Scientist: The target is a bacterial peptidyl-prolyl cis-trans isomerase: MKRMKQLFLTLSFFFFVTGLSAEELLIQDTKQGLGKEAIRGTTVVVHYTGKLTNGKVFDSSVDRGEPFSFQLGQGQVIQGWERGIMGMKEGGKRKLTIPPKYGYGDRAVGPIPANSTLVFDVELIKVK

The starting antibody Fv, numbered sequentially along each chain, is: VH: EVQLVESGAEVKKPGSSVKVSCKASGDTFSTYDISWVRQAPGQGLEWMGGIVLLNGAANYAQKFQGRVTITADESTSTAYMELSSLRSEDTAVYYCARNRFKVAGIRGIYTPLDVWGQGTTVTVSS VL: QSALTQPASVSGSLGQSVTISCTGSSSNNIGNTVVSWYQQHPGKAPNLMIYDSNRPSGVSNRFSGSKSGNTASLTISGLQAEDEADYYCSSYADGNTIVFGGGTKLTVL

Predicted structure:
């Protein structure tokens, strides 16, 4: 998509950031969406399942039947989500592998240990 | 819906042990923390300890340190609380209850104890 | 001795409002913690009613929670007979431990 390519070009400094570390945000589309695109300023509704690298699930909105809603680009979620959900289209699914610097960093958060890499399966339900 | 179902009532002699089970159904077991809370007749609620199911780490209230053991079996979605060296003052209803961690927002939030088992009556008498 | 202090009892007439307080100690300050409130009818397990100012789905909007300094409050407006129960506040203490108040018996007159 042209907007995705321009997002990569706009993130030239992002390219430098990923080149400086072995800990990169990995964004893998597992199903392409066909609906509205999630861009900065839009409100998105997602389902997610979060895991540690050992496969243990620490939270799932699917389990609760409670989709999660937030506005992209407003700092309402961890940076791995801000960057990893940007550009998704409704109906799409992504696997996000989020190193600590784009997650919770060097602090423990609830049951999640300090310096954890997080793996999320994310489905974009709706863009408002 | 998530449910916690506890094992049946028990009558025990002083000096023995009791092990109460708490079987979870519904969603993914590893997302829970399970707490054990007891209530003696006519008394208030007393937290005994809990277990973080994500990694199996248990912690205990100071009062029960050394007498209580909390474990879990992910394959059966069951948490256990074992209380040893029973005394008559251990006569109580024993509840399991869960809280969970939610990733929503810029930091996670522990929910309070939002699902409770039905309670297990343990009577300690000679 | 409970880490959180509640009055032993409160009462109110049908249709009135009541407030139940929950005060931390110097060693268990609740100003920066999430305080939760549980309702317990005789012979039943406790039921979560409020945590801070949040109300779980299915809980009547007659229940509200607030906190000022080291004191949390549960307010029940429009009292009904079914509100007669024991009420417990709770908070997370150092690390992953949980503490309860001593409980408050609400009588509806």

Colleague: All structures and binding outcomes here are computed predictions, not measurements.

Scientist: Heavy-chain G108 grazes target Y104 and V109, while light-chain V34 has no stable contact. Which way does affinity move with heavy-chain G108→V/light-chain V34→K?

Colleague: Sharply downward, in the prediction. No reliable bound structure emerges. The CDR-H3 loop may need glycine's flexibility, but either substitution could be responsible.

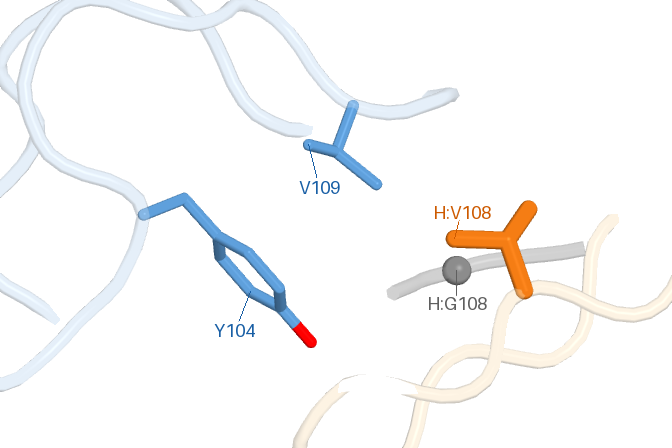
Heavy-chain G108→V near target Y104 and V109, with the old side chain gray, the new one orange and target residues blue. Dashes in these pictures mark polar contacts in a single prediction; the text follows the consensus of the predictions, so the two can differ.

Scientist: Heavy-chain T28 hydrogen-bonds to target D63, and heavy-chain T31 rests against target V57, F58 and D59. What does T28→G/T31→L do to the interaction?

Colleague: It is predicted to loosen it greatly, leaving the binding arrangement uncertain. Both hydroxyls disappear, and leucine may be too bulky here.

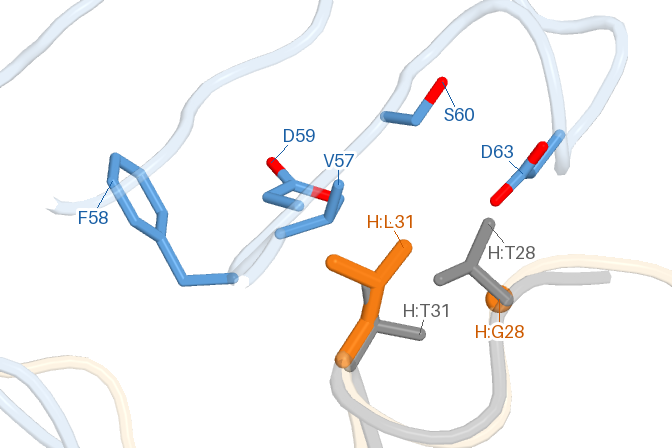
Heavy-chain T28→G/T31→L overlaid on the parent's pose, near target V57, F58, D59 and D63.

Scientist: Heavy-chain L54 nestles against target L52, K56, F58 and P111. Does heavy-chain T28→N/L54→T, which also changes target D63's partner, weaken or strengthen binding?

Colleague: It greatly weakens predicted binding, with no dependable pose. Threonine may be too short and polar for that largely hydrophobic patch, though its effect isn't isolated.

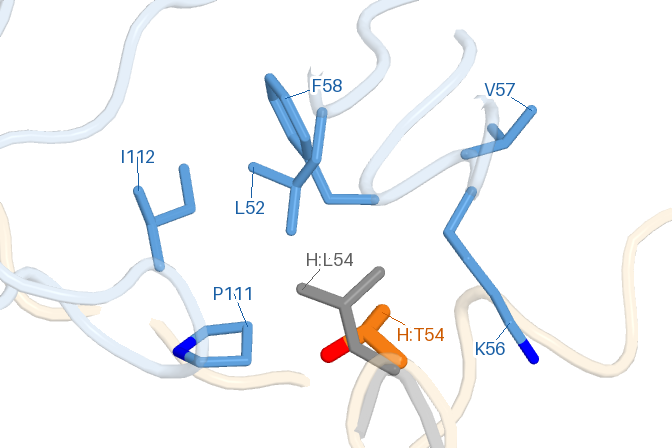
Heavy-chain L54→T overlaid on the parent's pose, near target L52, K56, F58 and P111.

Scientist: Heavy-chain S30 hydrogen-bonds to target V57's backbone, and heavy-chain G105 brushes target F68, Q76, V77 and I78. Does the S30→Y/G105→R mutant hold on any differently?

Colleague: Yes, it loses much of its predicted hold and cannot be placed reliably. Large side chains plausibly crowd these close approaches.

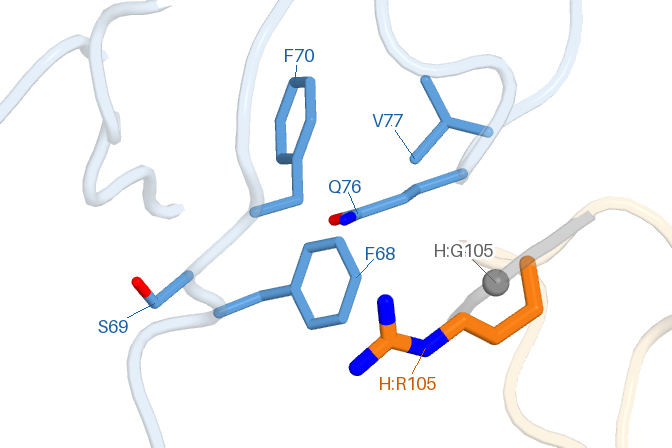
Heavy-chain G105→R near target F68, Q76 and V77.

Scientist: Heavy-chain Y110 lies against target G110 and P111, sharing that proline with heavy-chain L54. Is L54→F/Y110→M tolerated?

Colleague: No, computed affinity falls steeply, and the pose is unresolved. Hydrophobicity alone seems insufficient, so shape may matter.

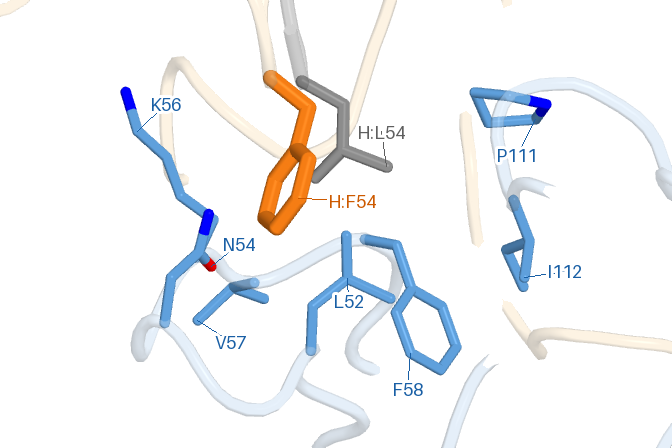
Heavy-chain L54→F overlaid on the parent's pose, near target L52, K56, F58 and P111.

Scientist: Heavy-chain F101 covers the target loop from V109 to I112, adjoining heavy-chain L54's patch. Where does affinity go with L54→A/F101→L?

Colleague: Far down, by prediction, with no trustworthy complex. Shrinking both side chains probably buries less hydrophobic surface.

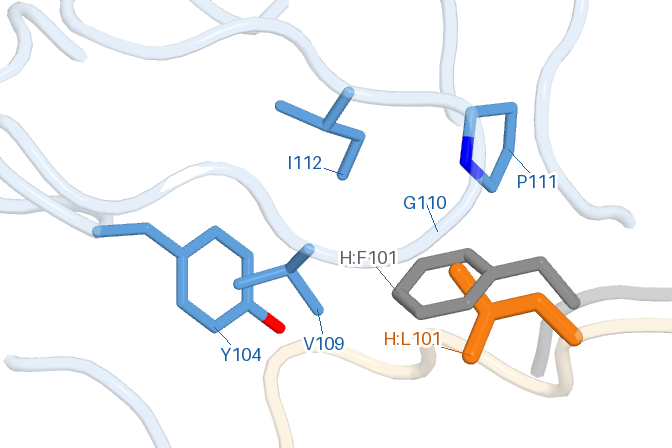
Heavy-chain F101→L near target V109, G110, P111 and I112.

Scientist: Returning to the pair sharing target P111, what does heavy-chain L54→Q/Y110→S do to the interaction?

Colleague: It loosens the modelled interaction. No pose is convincing, but polar replacements may suit this nonpolar surface poorly.

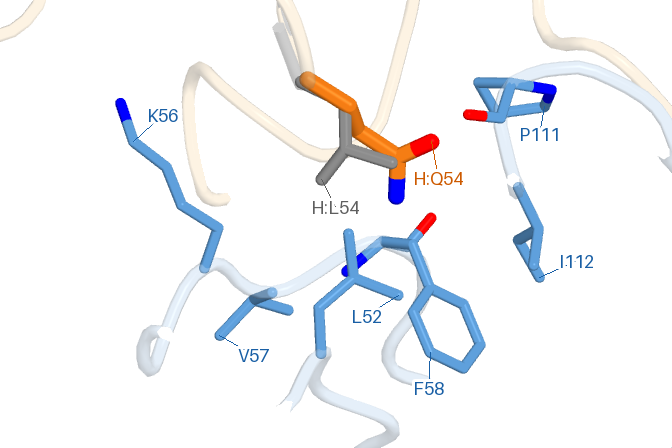
Heavy-chain L54→Q overlaid on the parent's pose, near target L52, K56, F58 and P111.

Scientist: Heavy-chain V103 contacts target Y48, F58, D59 and F120, its backbone hydrogen-bonding to D59. Heavy-chain R107 skims target Y104. Does V103→F/R107→K weaken or strengthen binding?

Colleague: It greatly strengthens predicted binding, and this mutant becomes the parent. Heavy-chain F103 gives up target F58 but adds I78, W81 and Y104, while heavy-chain K107 makes no lasting contact. A backbone hydrogen bond forms between heavy-chain G105 and target I78, as one between heavy-chain I106 and target Q76 disappears. The ring probably fills the aromatic pocket better than valine, although lysine's contribution can't be separated.

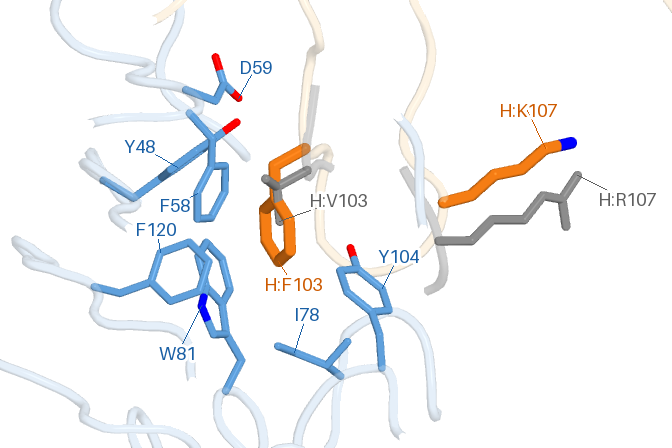
Heavy-chain V103→F/R107→K with target Y48, I78, W81, Y104 and F120.

Scientist: Heavy-chain D33 has no consistent contact. Heavy-chain I106 touches target Q76 and V77, its backbone bonding to target Y104. Does D33→F/I106→T change the hold?

Colleague: Yes, it is expected to hold better, and both substitutions join the parent. Heavy-chain F33 meets target P111, which heavy-chain Y110 releases. Heavy-chain T106 keeps target V77, and heavy-chain K107 now supplies the backbone bond to target Y104. An aromatic face suits proline, which may explain part of the gain.

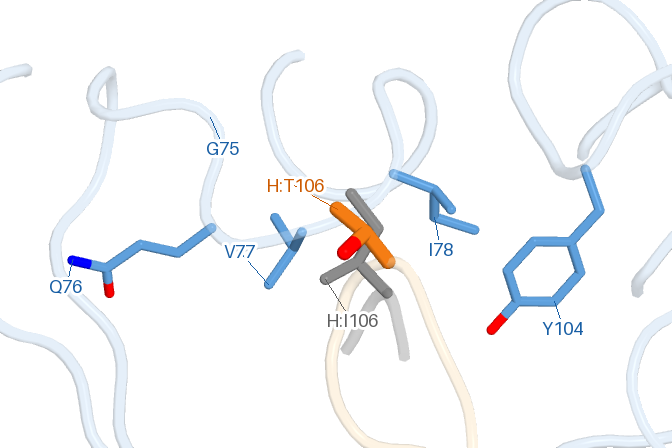
Heavy-chain I106→T near target Q76, V77 and Y104.

Scientist: Heavy-chain S30 still bonds to target V57, and heavy-chain L54 retains its hydrophobic patch. Is S30→I/L54→E tolerated?

Colleague: No, predicted affinity drops sharply. Heavy-chain I30 touches target D63 but lacks serine's hydrogen bond, and heavy-chain E54 finds no stable partner. Burying a charge in that patch is probably costly, even with target K56 nearby.

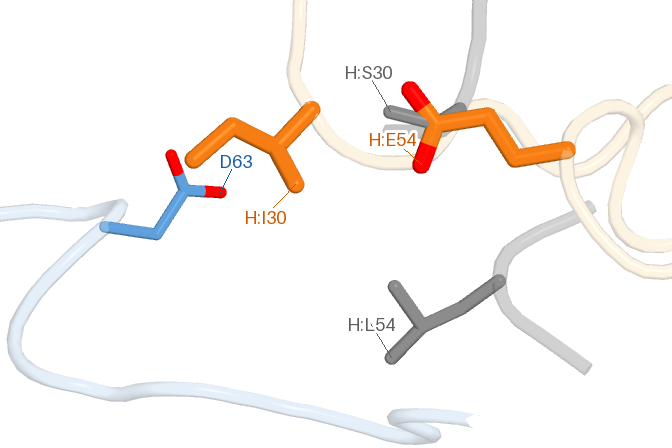
Heavy-chain S30→I/L54→E with target D63, the parent overlaid on the mutant's pose.

Scientist: Heavy-chain L54 and F101 now both touch target F58 and P111. Which way does L54→W/F101→Y move affinity?

Colleague: Steeply downward, as computed. The antibody shifts, with heavy-chain W54 keeping only target P111, and heavy-chain Y101 only target G110 and P111. Heavy-chain T28 loses its bond to target D63. The extra bulk may not fit.

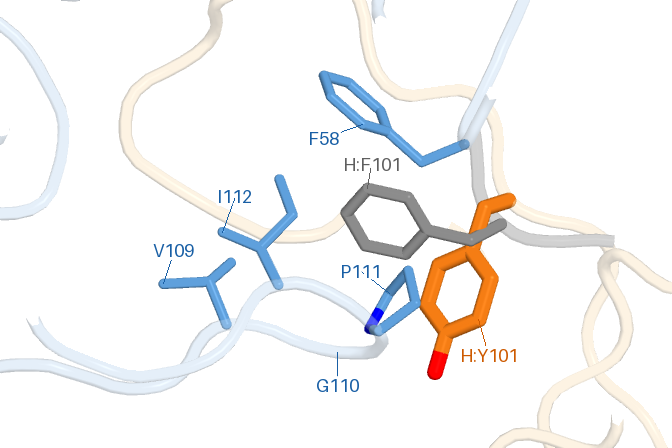
Heavy-chain F101→Y near target F58 and V109 through I112.

Scientist: At those same contacts, what does heavy-chain L54→M/F101→L do?

Colleague: It loosens the predicted interaction severely. Heavy-chain M54 keeps target L52, K56 and P111 but misses F58, while heavy-chain L101 only grazes target D59, V109 and G110. This pair apparently cannot cover the surface between target F58 and I112 as well.

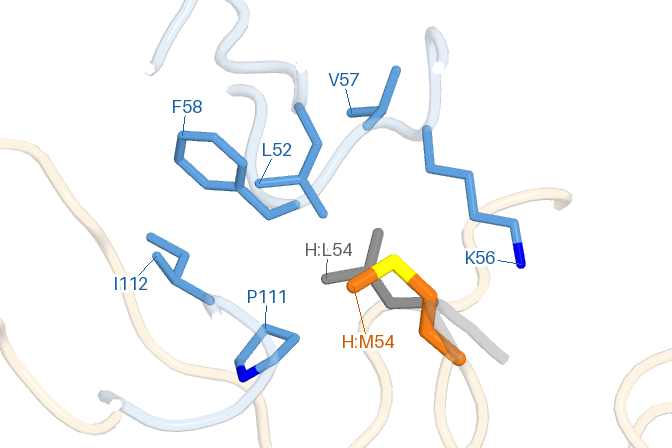
Heavy-chain L54→M near target L52, K56, F58 and P111.

Scientist: Heavy-chain D27 sits against the like-charged target D63, and heavy-chain F101 spans target F58 and V109 through I112. Does D27→P/F101→L weaken or strengthen binding?

Colleague: It weakens modelled binding. Heavy-chain P27 scarcely reaches target D63, and heavy-chain L101 retains only target V109. Lost aromatic packing probably outweighs any relief from repulsion.

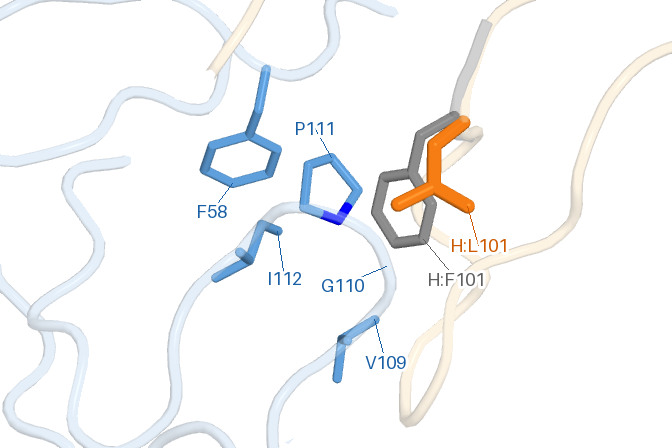
Heavy-chain F101→L near target F58 and V109 through I112.

Scientist: Heavy-chain R100 leans on target R64, and heavy-chain K107's backbone bonds to target Y104. Does the R100→K/K107→W mutant hold on differently?

Colleague: Yes, its predicted hold is weaker. Heavy-chain K100 merely brushes target D63 and R64, while heavy-chain W107 keeps the backbone bond and adds nothing. Arginine's flat end may pack against another arginine better than lysine can.

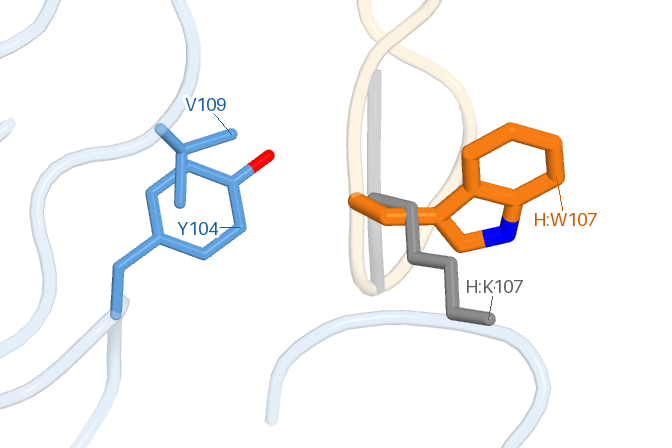
Heavy-chain K107→W near target Y104 and V109.

Scientist: Heavy-chain G105 shares a backbone bond with target I78, and heavy-chain T106 touches target V77. Is G105→V/T106→L tolerated?

Colleague: No, much of the computed affinity is lost. Heavy-chain V105 contacts target F68 and bonds through its backbone to target Y104, while heavy-chain L106 covers target Q76 through I78. But the bond to target I78 disappears, and heavy-chain F101 loses target F58 and I112. Glycine may allow a loop shape that added packing cannot replace.

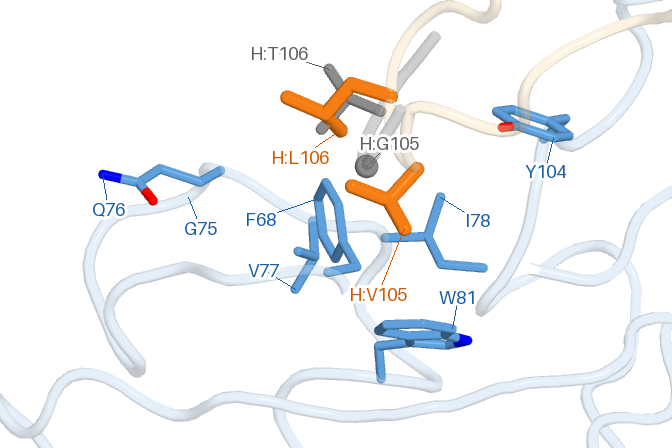
Heavy-chain G105→V/T106→L near target F68, Q76, V77, I78 and Y104.

Scientist: Heavy-chain A104 lightly touches target F68 and Q76, and heavy-chain R100 rests on target R64. Where does R100→P/A104→S take affinity?

Colleague: Far lower, in the prediction. Heavy-chain P100 loses contact, heavy-chain S104 just skims target Y48 and F68, and the pose shifts. Proline's constrained backbone may distort CDR-H3.

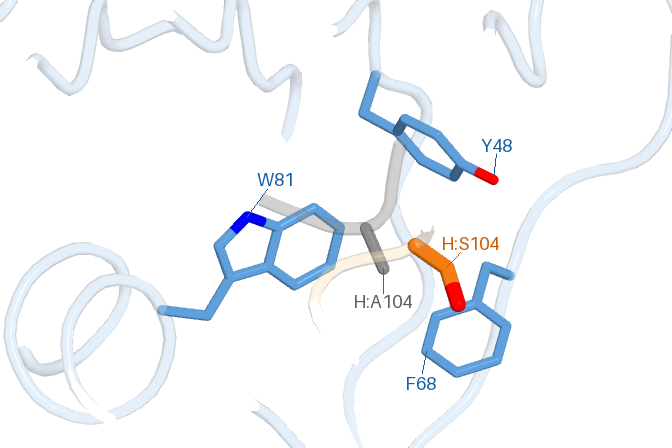
Heavy-chain A104→S near target Y48, F68 and W81, the parent overlaid on the mutant's pose.

Scientist: Heavy-chain K102 forms a salt bridge with target E66 while lying against the like-charged target R64. Heavy-chain T106 contacts target V77. What does K102→N/T106→H do to the interaction?

Colleague: It is predicted to loosen it. Heavy-chain N102 hydrogen-bonds to target Y48 and R64, and heavy-chain H106 adds target I78 and a backbone bond to target Y104. However, the salt bridge goes, as do heavy-chain F101's contacts with target F58 and I112. Those losses probably outweigh the new bonds.

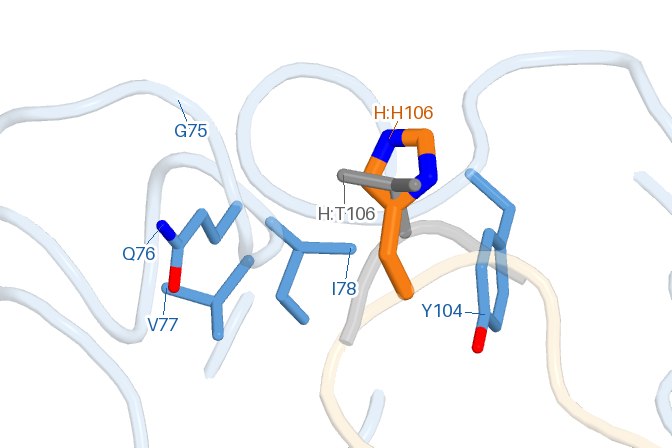
Heavy-chain T106→H near target V77, I78 and Y104.

Scientist: Which design is best overall?

Colleague: Heavy-chain D33→F/V103→F/I106→T/R107→K, predicted to bind far better than the start, with a confidently modelled interface: VH: EVQLVESGAEVKKPGSSVKVSCKASGDTFSTYFISWVRQAPGQGLEWMGGIVLLNGAANYAQKFQGRVTITADESTSTAYMELSSLRSEDTAVYYCARNRFKFAGTKGIYTPLDVWGQGTTVTVSS VL: QSALTQPASVSGSLGQSVTISCTGSSSNNIGNTVVSWYQQHPGKAPNLMIYDSNRPSGVSNRFSGSKSGNTASLTISGLQAEDEADYYCSSYADGNTIVFGGGTKLTVL

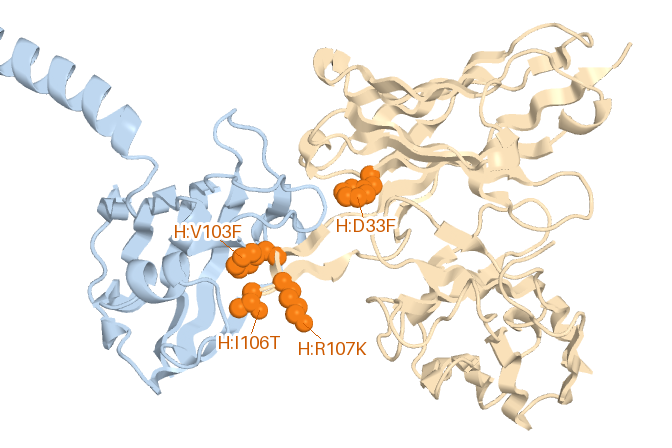
The final complex, target pale blue and antibody pale orange, with substituted side chains as orange spheres.

Scientist: What does this target want from a binder?

Colleague: The predictions favor well-fitted hydrophobic contacts from the heavy chain, though paired substitutions leave individual contributions uncertain. They favor phenylalanine at heavy-chain 103 for the pocket lined by target Y48, I78, W81, Y104 and F120, and heavy-chain F33, L54 and F101 around target P111.

They also favor keeping the polar anchors: heavy-chain T28 and S30 for hydrogen bonds, R100 against target R64, and heavy-chain K102 for target E66. Heavy-chain G105 seems best left as glycine, while threonine serves at 106.

They argue against resizing heavy-chain L54 or F101, making either polar, adding bulk at heavy-chain 30 or 105, and putting proline at heavy-chain 100. Extra contacts need not improve predicted binding when they displace these anchors.